Substitutions in a minibinder against S23 ribosomal protein

Target, S23 ribosomal protein (possibly a single domain of it): MKRHNYKNLKIWSIGIEIVDMVFIMTEKFPKEEKFGLISQINRCSISIPSNIAEGSSRSDKSFSHFIDIALGSSFELETQMIIAFKRKDITQEELNNIEEKLAEFQKMTMSFQNKL

Starting binder, 65 residues: MTRANRFLFKNREFLTEVIVNDPDEEIADEALEVFAALVGPDPDMDEIMRRFDEVYEKYKRRAAQ

Modelled complex:
Amino acid sequence: MKRHNYKNLKIWSIGIEIVDMVFIMTEKFPKEEKFGLISQINRCSISIPSNIAEGSSRSDKSFSHFIDIALGSSFELETQMIIAFKRKDITQEELNNIEEKLAEFQKMTMSFQNKL
Amino acid sequence: MTRANRFLFKNREFLTEVIVNDPDEEIADEALEVFAALVGPDPDMDEIMRRFDEVYEKYKRRAAQ
Repeated sequence: MKRHNYKNLKIWSIGIEIVDMVFIMTEKFPKEEKFGLISQINRCSISIPSNIAEGSSRSDKSFSHFIDIALGSSFELETQMIIAFKRKDITQEELNNIEEKLAEFQKMTMSFQNKL
Repeated sequence: MTRANRFLFKNREFLTEVIVNDPDEEIADEALEVFAALVGPDPDMDEIMRRFDEVYEKYKRRAAQ
């Protein structure tokens, strides 16, 4: 039995917001990064809300497992954005904004997971 | 929750601060390596925690100067 409509979950909405922010930023990266860093960052960001949606249709134990995957993807994306910053692909302000959104996602998602 | 996710959640602020803002590039690079190892497949938590402790000790020594 489905216990959650994922479109009503705040953690899913924040995940979508992260995807939107990421795609806006990577659109501005040098084109020579297209098949490396841009591709990895974009795919990693999409994994976040995708795993929440996938897990939302499953048992609480299975949902918790998919939430672990989404959290892992959020930390991986954070690493990739820091690398982008060190390569000068994003500004300090852009890094700060995505870090703040990632922190919000991580805190809310861990709190949600604890209640399952 | 995985051990890696729990460790990252507890320590991300320190790690990101060092990676982004520490003036010592060696310490910053080592912190990034620790962060990257935590997000990788099948992290060796004992080794990663040892490396984290080394980063923290180097950070403390530099910050005390």

The site is a helical surface of the target between Asp68 and Gln113. From the binder's first helix, Asn5 and Leu8 lie against target Phe75, Phe9 meets target Met110, and Arg12 pairs with target Glu78 and Glu99. From its second helix, Leu32, Phe35 and Val39 cover the target from Lys86 back to Phe75. Every structure here, and every gain, loss or tie in binding, is a computational estimate rather than a measurement. Each variant is built on the current lead, the best design so far, beginning with the starting binder.

Changing binder valine 39 to leucine is predicted to weaken binding sharply. Val39 rests against target Phe75 and Glu76, whereas the leucine variant has no reliable placement on the target. Leucine is also hydrophobic but reaches farther, so the space here may be too shallow for it.

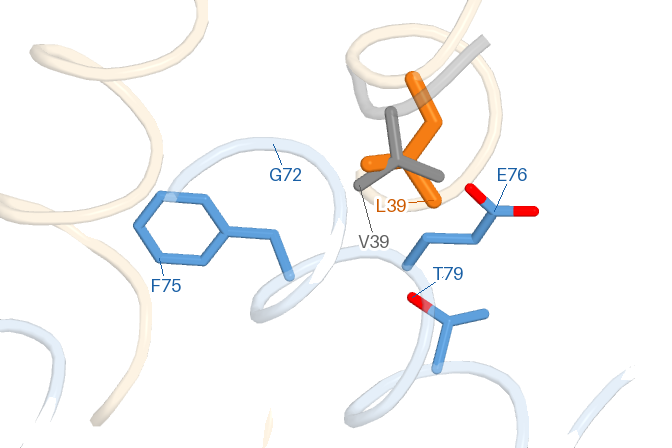
Valine 39 to leucine, with the old side chain in gray, the new one in orange, and target Gly72, Phe75, Glu76 and Thr79 in blue. Only one of the repeated predictions is pictured each time, with dashes for its possible hydrogen bonds; the description keeps to bonds found in a majority of the models.

With binder leucine 32 changed to tryptophan, modelled binding is far weaker than in the current lead. Leu32 lies along target Lys86, whose side chain offers a hydrocarbon stretch below its charge. The variant's position is uncertain, but a plausible reading is that the broad, rigid indole cannot fit where leucine does.

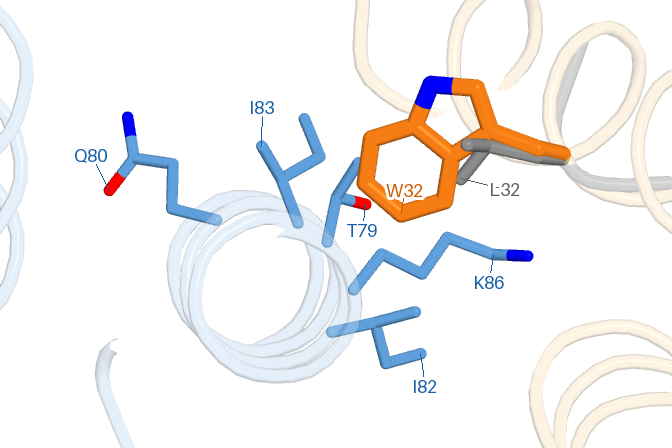
Leucine 32 to tryptophan, overlaid on the earlier design's pose, with target Thr79, Ile82, Ile83 and Lys86.

Binder valine 20 to serine probably impairs binding, according to the prediction. Val20, on the first helix, sits in a hydrophobic patch formed by target Ile82, Phe85 and Leu95, which serine only grazes. A new contact between binder Thr16 and target Glu78 apparently does not repay the lost nonpolar packing.

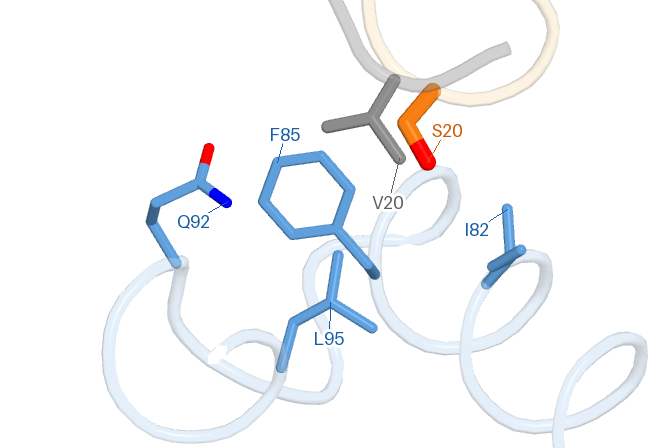
Valine 20 to serine, with target Ile82, Phe85, Gln92 and Leu95.

The computed effect of binder phenylalanine 9 to arginine is a large loss of binding. The ring lies across target Gln106, Lys107 and Met110, and with arginine no dependable complex emerges. The substitution removes a flat hydrophobic face and could bring a positive charge next to that lysine, and either might be costly.

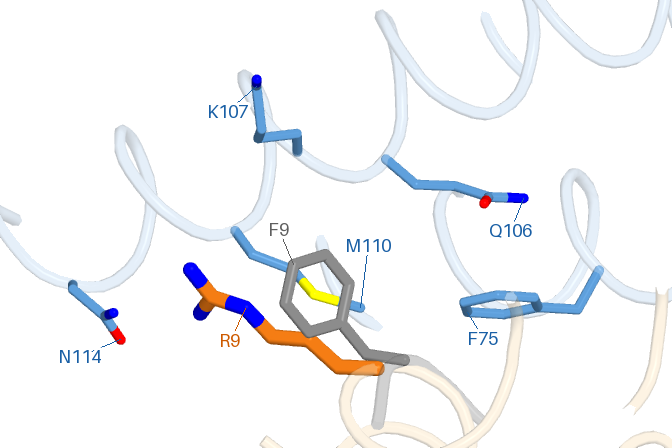
Phenylalanine 9 to arginine, with target Phe75, Gln106, Lys107 and Met110.

Against the current lead, binder phenylalanine 35 to tyrosine gives much weaker predicted binding. Phe35 presses against target Glu78 and Thr79. Tyrosine adds only a hydroxyl, which may lack room or a hydrogen-bond partner, though the modelled complex is too uncertain to show this.

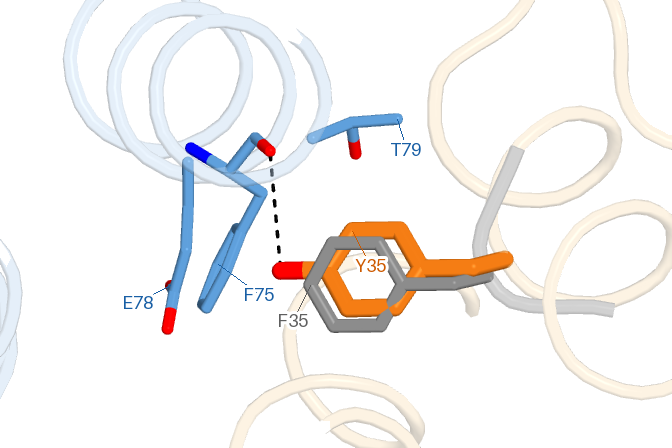
Phenylalanine 35 to tyrosine, with target Phe75, Glu78 and Thr79.

Binder asparagine 5 to histidine, together with arginine 12 to tyrosine, is expected to impair binding severely. Asn5 hydrogen-bonds to the backbone of target Asp68, while Arg12 forms salt bridges with target Glu78 and Glu99 and a hydrogen bond with Gln106. The variant cannot be placed with confidence. Rings at these positions could disrupt both polar anchors, and the loss cannot be assigned to either alone.

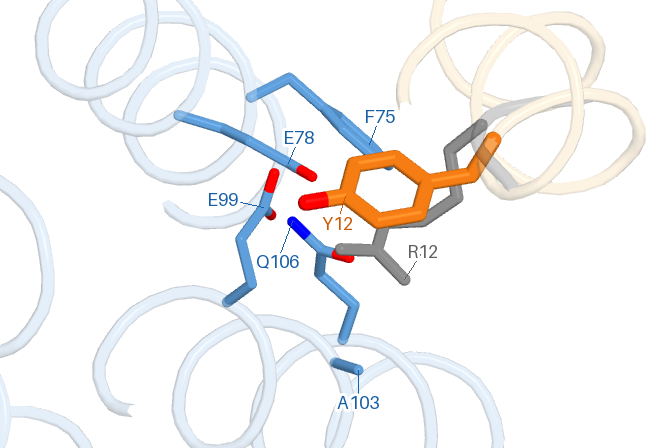
Arginine 12 to tyrosine, overlaid on the earlier design's pose, with target Glu78, Glu99, Ala103 and Gln106.

Changing binder asparagine 5 to threonine greatly weakens predicted binding. Asn5 touches target Phe75 while reaching the Asp68 backbone, and the variant has no well-defined fit. Threonine is polar too, but it is shorter and branches close to the main chain, so it may be unable to reproduce the amide's hydrogen bond.

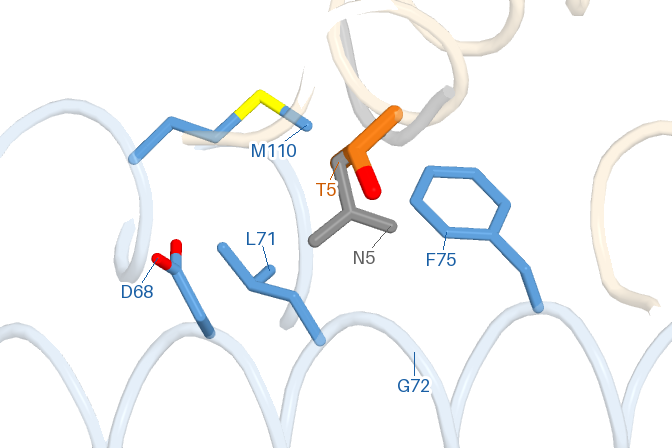
Asparagine 5 to threonine, with target Asp68, Leu71, Gly72 and Phe75.

A variant combining binder leucine 8 to arginine with leucine 32 to isoleucine is computed to bind more weakly than the current lead. The leucines contact target Phe75 and Lys86, respectively, and the contacts of their replacements cannot be trusted. Charge beside the aromatic ring or altered branching beside the lysine could be responsible.

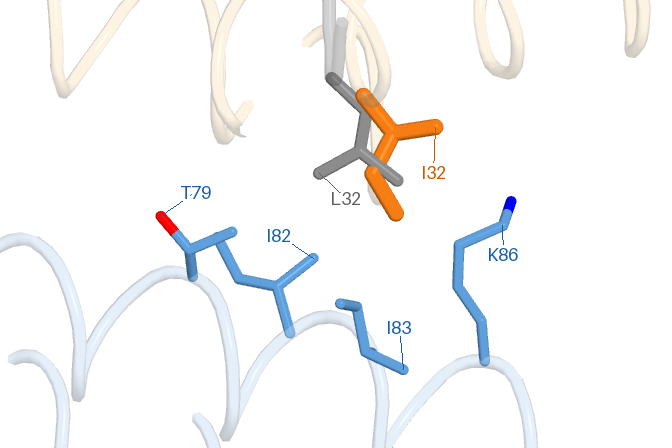
Leucine 32 to isoleucine, with target Thr79, Ile82, Ile83 and Lys86.

Binder asparagine 5 to arginine is likely, on the modelling, to impair binding badly. No convincing arrangement replaces the one in which Asn5 meets target Asp68 and Phe75. With both a shorter and a longer polar residue faring poorly, as does the pair containing histidine, the position seems to need asparagine's particular size and geometry. The starting binder is still the current lead.

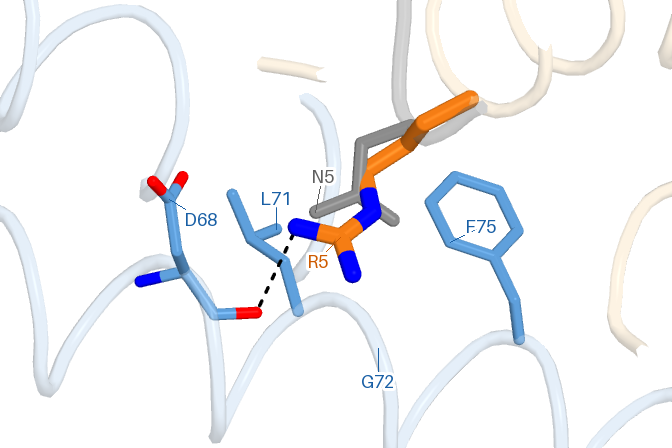
Asparagine 5 to arginine, with target Asp68, Leu71, Gly72 and Phe75.

What binder arginine 12 to lysine does to predicted binding is strengthen it. Lysine keeps the salt bridge to target Glu78 and lies against Phe75 and Gln106, giving up arginine's bridge to Glu99, contact with Ala103 and hydrogen bond to Gln106. Elsewhere, binder Ile19 gains packing against target Lys86 and binder Phe35 against target Ile82, while binder Val20 loses target Ile82 and Leu95. The slimmer cation may let the helices settle better while preserving the charge pair. This variant becomes the current lead.

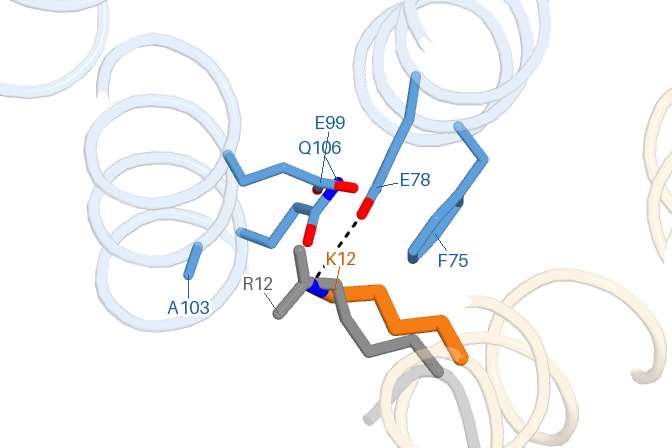
Arginine 12 to lysine, with target Phe75, Glu78, Glu99 and Gln106.

Compared with that lead, binder lysine 12 to serine is far weaker in modelled binding. The complex is no longer well determined. Serine has neither the charge to pair with target Glu78 nor the length to lie along Phe75, which suggests that this position needs a long, positive side chain.

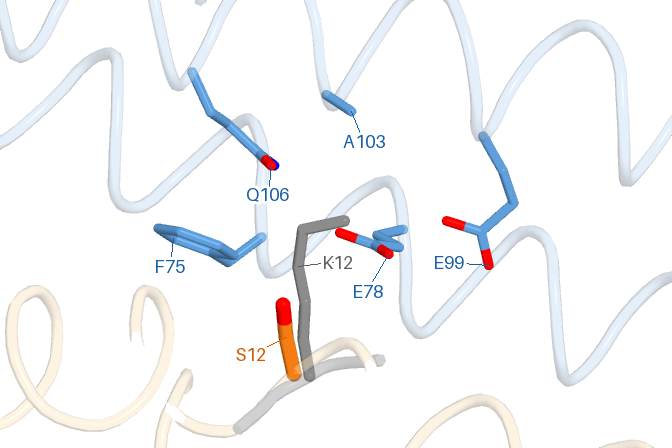
Lysine 12 to serine, with target Phe75, Glu78, Glu99 and Gln106.

Binder lysine 12 to arginine, combined with threonine 16 to isoleucine, is expected to impair binding greatly. Arginine again bridges target Glu78 and Glu99, and binder residue 16 shifts from target Ile82 to those same glutamates. Packing is lost between binder Ile19, Leu32 and Phe35 and target Lys86, Ile83 and Ile82, respectively. The earlier gap between arginine and lysine is smaller than this one, so isoleucine likely adds a cost, perhaps by crowding acidic groups with hydrocarbon. The current lead keeps Lys12 and Thr16.

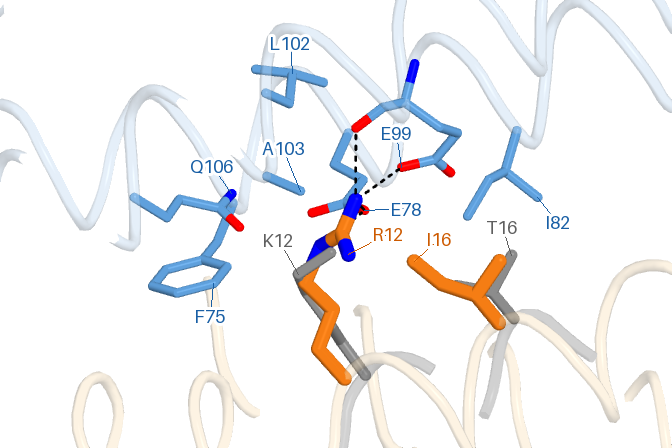
Lysine 12 to arginine and threonine 16 to isoleucine, with target Glu78, Ile82, Glu99 and Gln106.

The joint effect of binder threonine 2 to serine and valine 39 to serine is to strengthen computed binding. In the binder's opening loop, residue 2 largely withdraws from target Asp68. Ser39 stays against target Phe75 and trades contact with Glu76 for a hydrogen bond to Thr79. Binder Phe9 now reaches target Phe75 and binder Lys12 pairs with target Glu99, although binder Thr16 leaves target Ile82. A small hydroxyl-bearing residue may suit the shallow space at position 39, but neither substitution is tested alone. Both pass into the current lead.

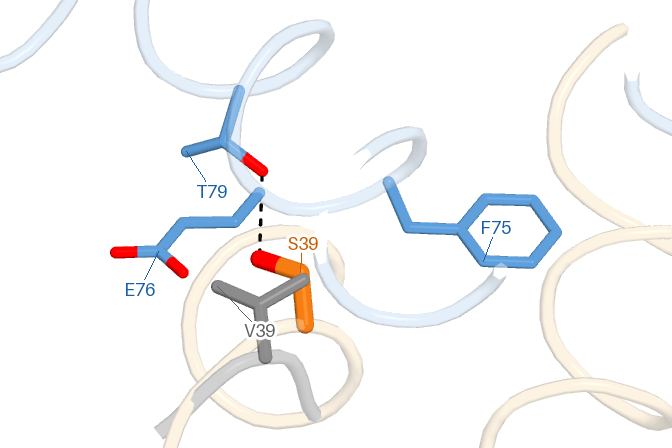
Valine 39 to serine, with target Phe75, Glu76 and Thr79.

Set against the current lead, binder phenylalanine 9 to isoleucine is about equivalent in predicted binding. Isoleucine holds target Phe75 and Met110 but not Gln106 or Lys107, and binder Leu32 and Phe35 lose target Ile83 and Ile82, respectively. Given the earlier result with arginine, hydrophobic character may matter more here than the ring itself. The lead retains Phe9.

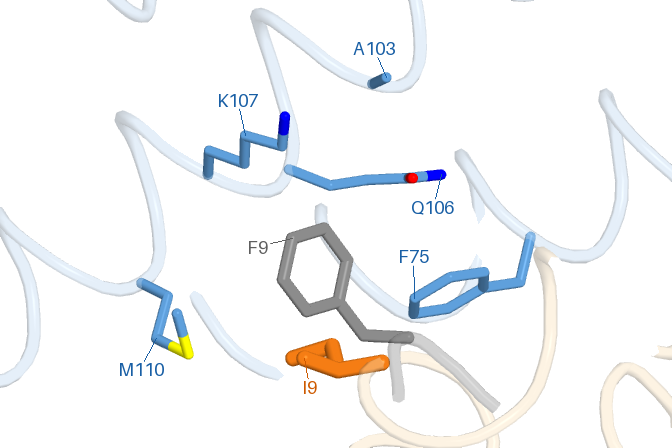
Phenylalanine 9 to isoleucine, with target Phe75, Gln106, Lys107 and Met110.

Binder valine 20 to histidine, with aspartate 29 to tyrosine, is predicted to impair binding. His20 leaves target Phe85 for Ile82 and a hydrogen bond to Glu99. Asp29 only brushes target Lys86, and Tyr29 finds no consistent partner. Binder Lys12 loses its bridge to target Glu99, and the second helix loses contacts with target Ile83 and Ile82. Histidine may be too polar for this patch, as serine seems to be, but its share cannot be separated from tyrosine's. Neither is kept.

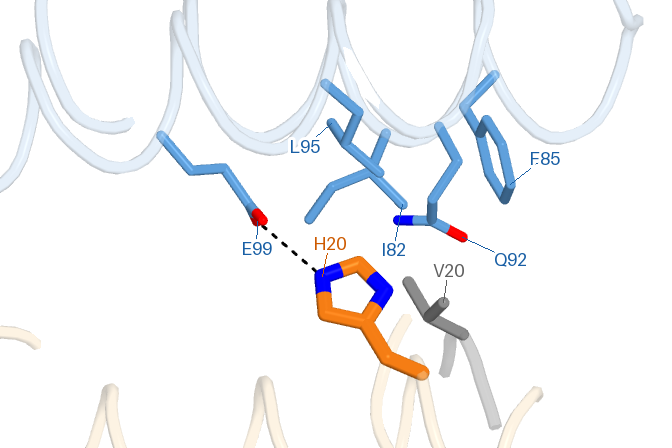
Valine 20 to histidine, with target Ile82, Phe85, Leu95 and Glu99.

Changing binder phenylalanine 35 to methionine and serine 39 to valine strengthens modelled binding. Met35 keeps the ring's contacts with target Thr79 and Ile82 but drops Glu78. Val39 replaces serine's hydrogen bond with packing across target Phe75, Glu76 and Thr79. Binder Thr16 returns to target Ile82, while binder Lys12 releases target Glu99. Flexible methionine may fit this surface more easily than a rigid ring, though the gain belongs to the pair. Both are carried forward.

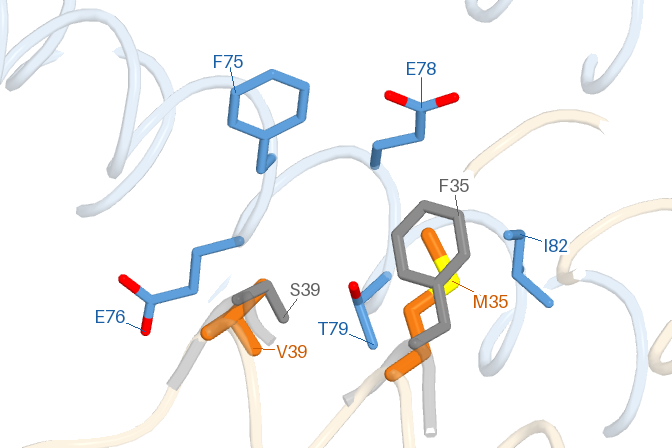
Phenylalanine 35 to methionine and serine 39 to valine, with target Phe75, Glu76, Glu78, Thr79 and Ile82.

This variant is the best design overall: MSRANRFLFKNKEFLTEVIVNDPDEEIADEALEVMAALVGPDPDMDEIMRRFDEVYEKYKRRAAQ

It differs from the start by threonine 2 to serine, arginine 12 to lysine and phenylalanine 35 to methionine, with position 39 back at valine. Its predicted binding is far stronger than the starting binder's, and its interface is modelled with confidence.

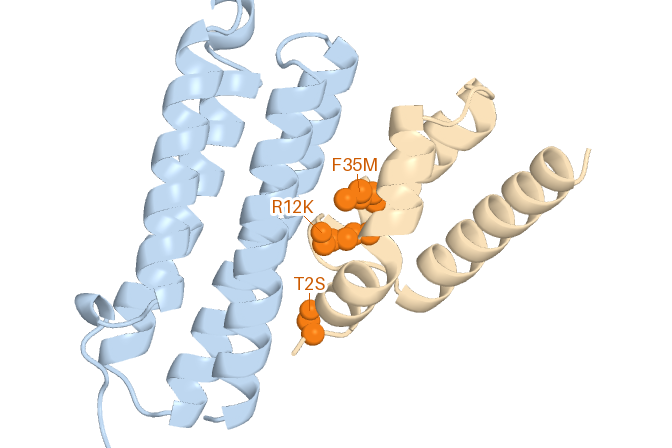
The whole final complex, with the target in pale blue, the binder in pale orange and the side chains that differ from the start as orange spheres.

Against this target, the predictions favor a binder that surrounds target Phe75, here with residues 5, 8, 9, 12 and 39, and anchors that packing with well-placed polar groups. They favor asparagine at binder position 5 for the backbone of target Asp68, and lysine at 12 for target Glu78, while a further bridge to Glu99 appears dispensable. Position 9 suits a hydrophobic residue such as phenylalanine or isoleucine against target Met110. Position 39 suits a small one, with valine alongside methionine at 35 the best combination tried. Binder Thr16, Ile19, Val20 and Leu32 cover the target's patch from Ile82 to Lys86, where moderately sized, mostly aliphatic side chains appear to fit.

The predictions disfavor tryptophan at binder position 32, tyrosine at 35 and leucine at 39, all of which add bulk to the second helix. They also argue against arginine at 9, a polar residue at 20, loss of the long cation at 12, the replacements tried for Asn5 and, less directly, isoleucine at 16.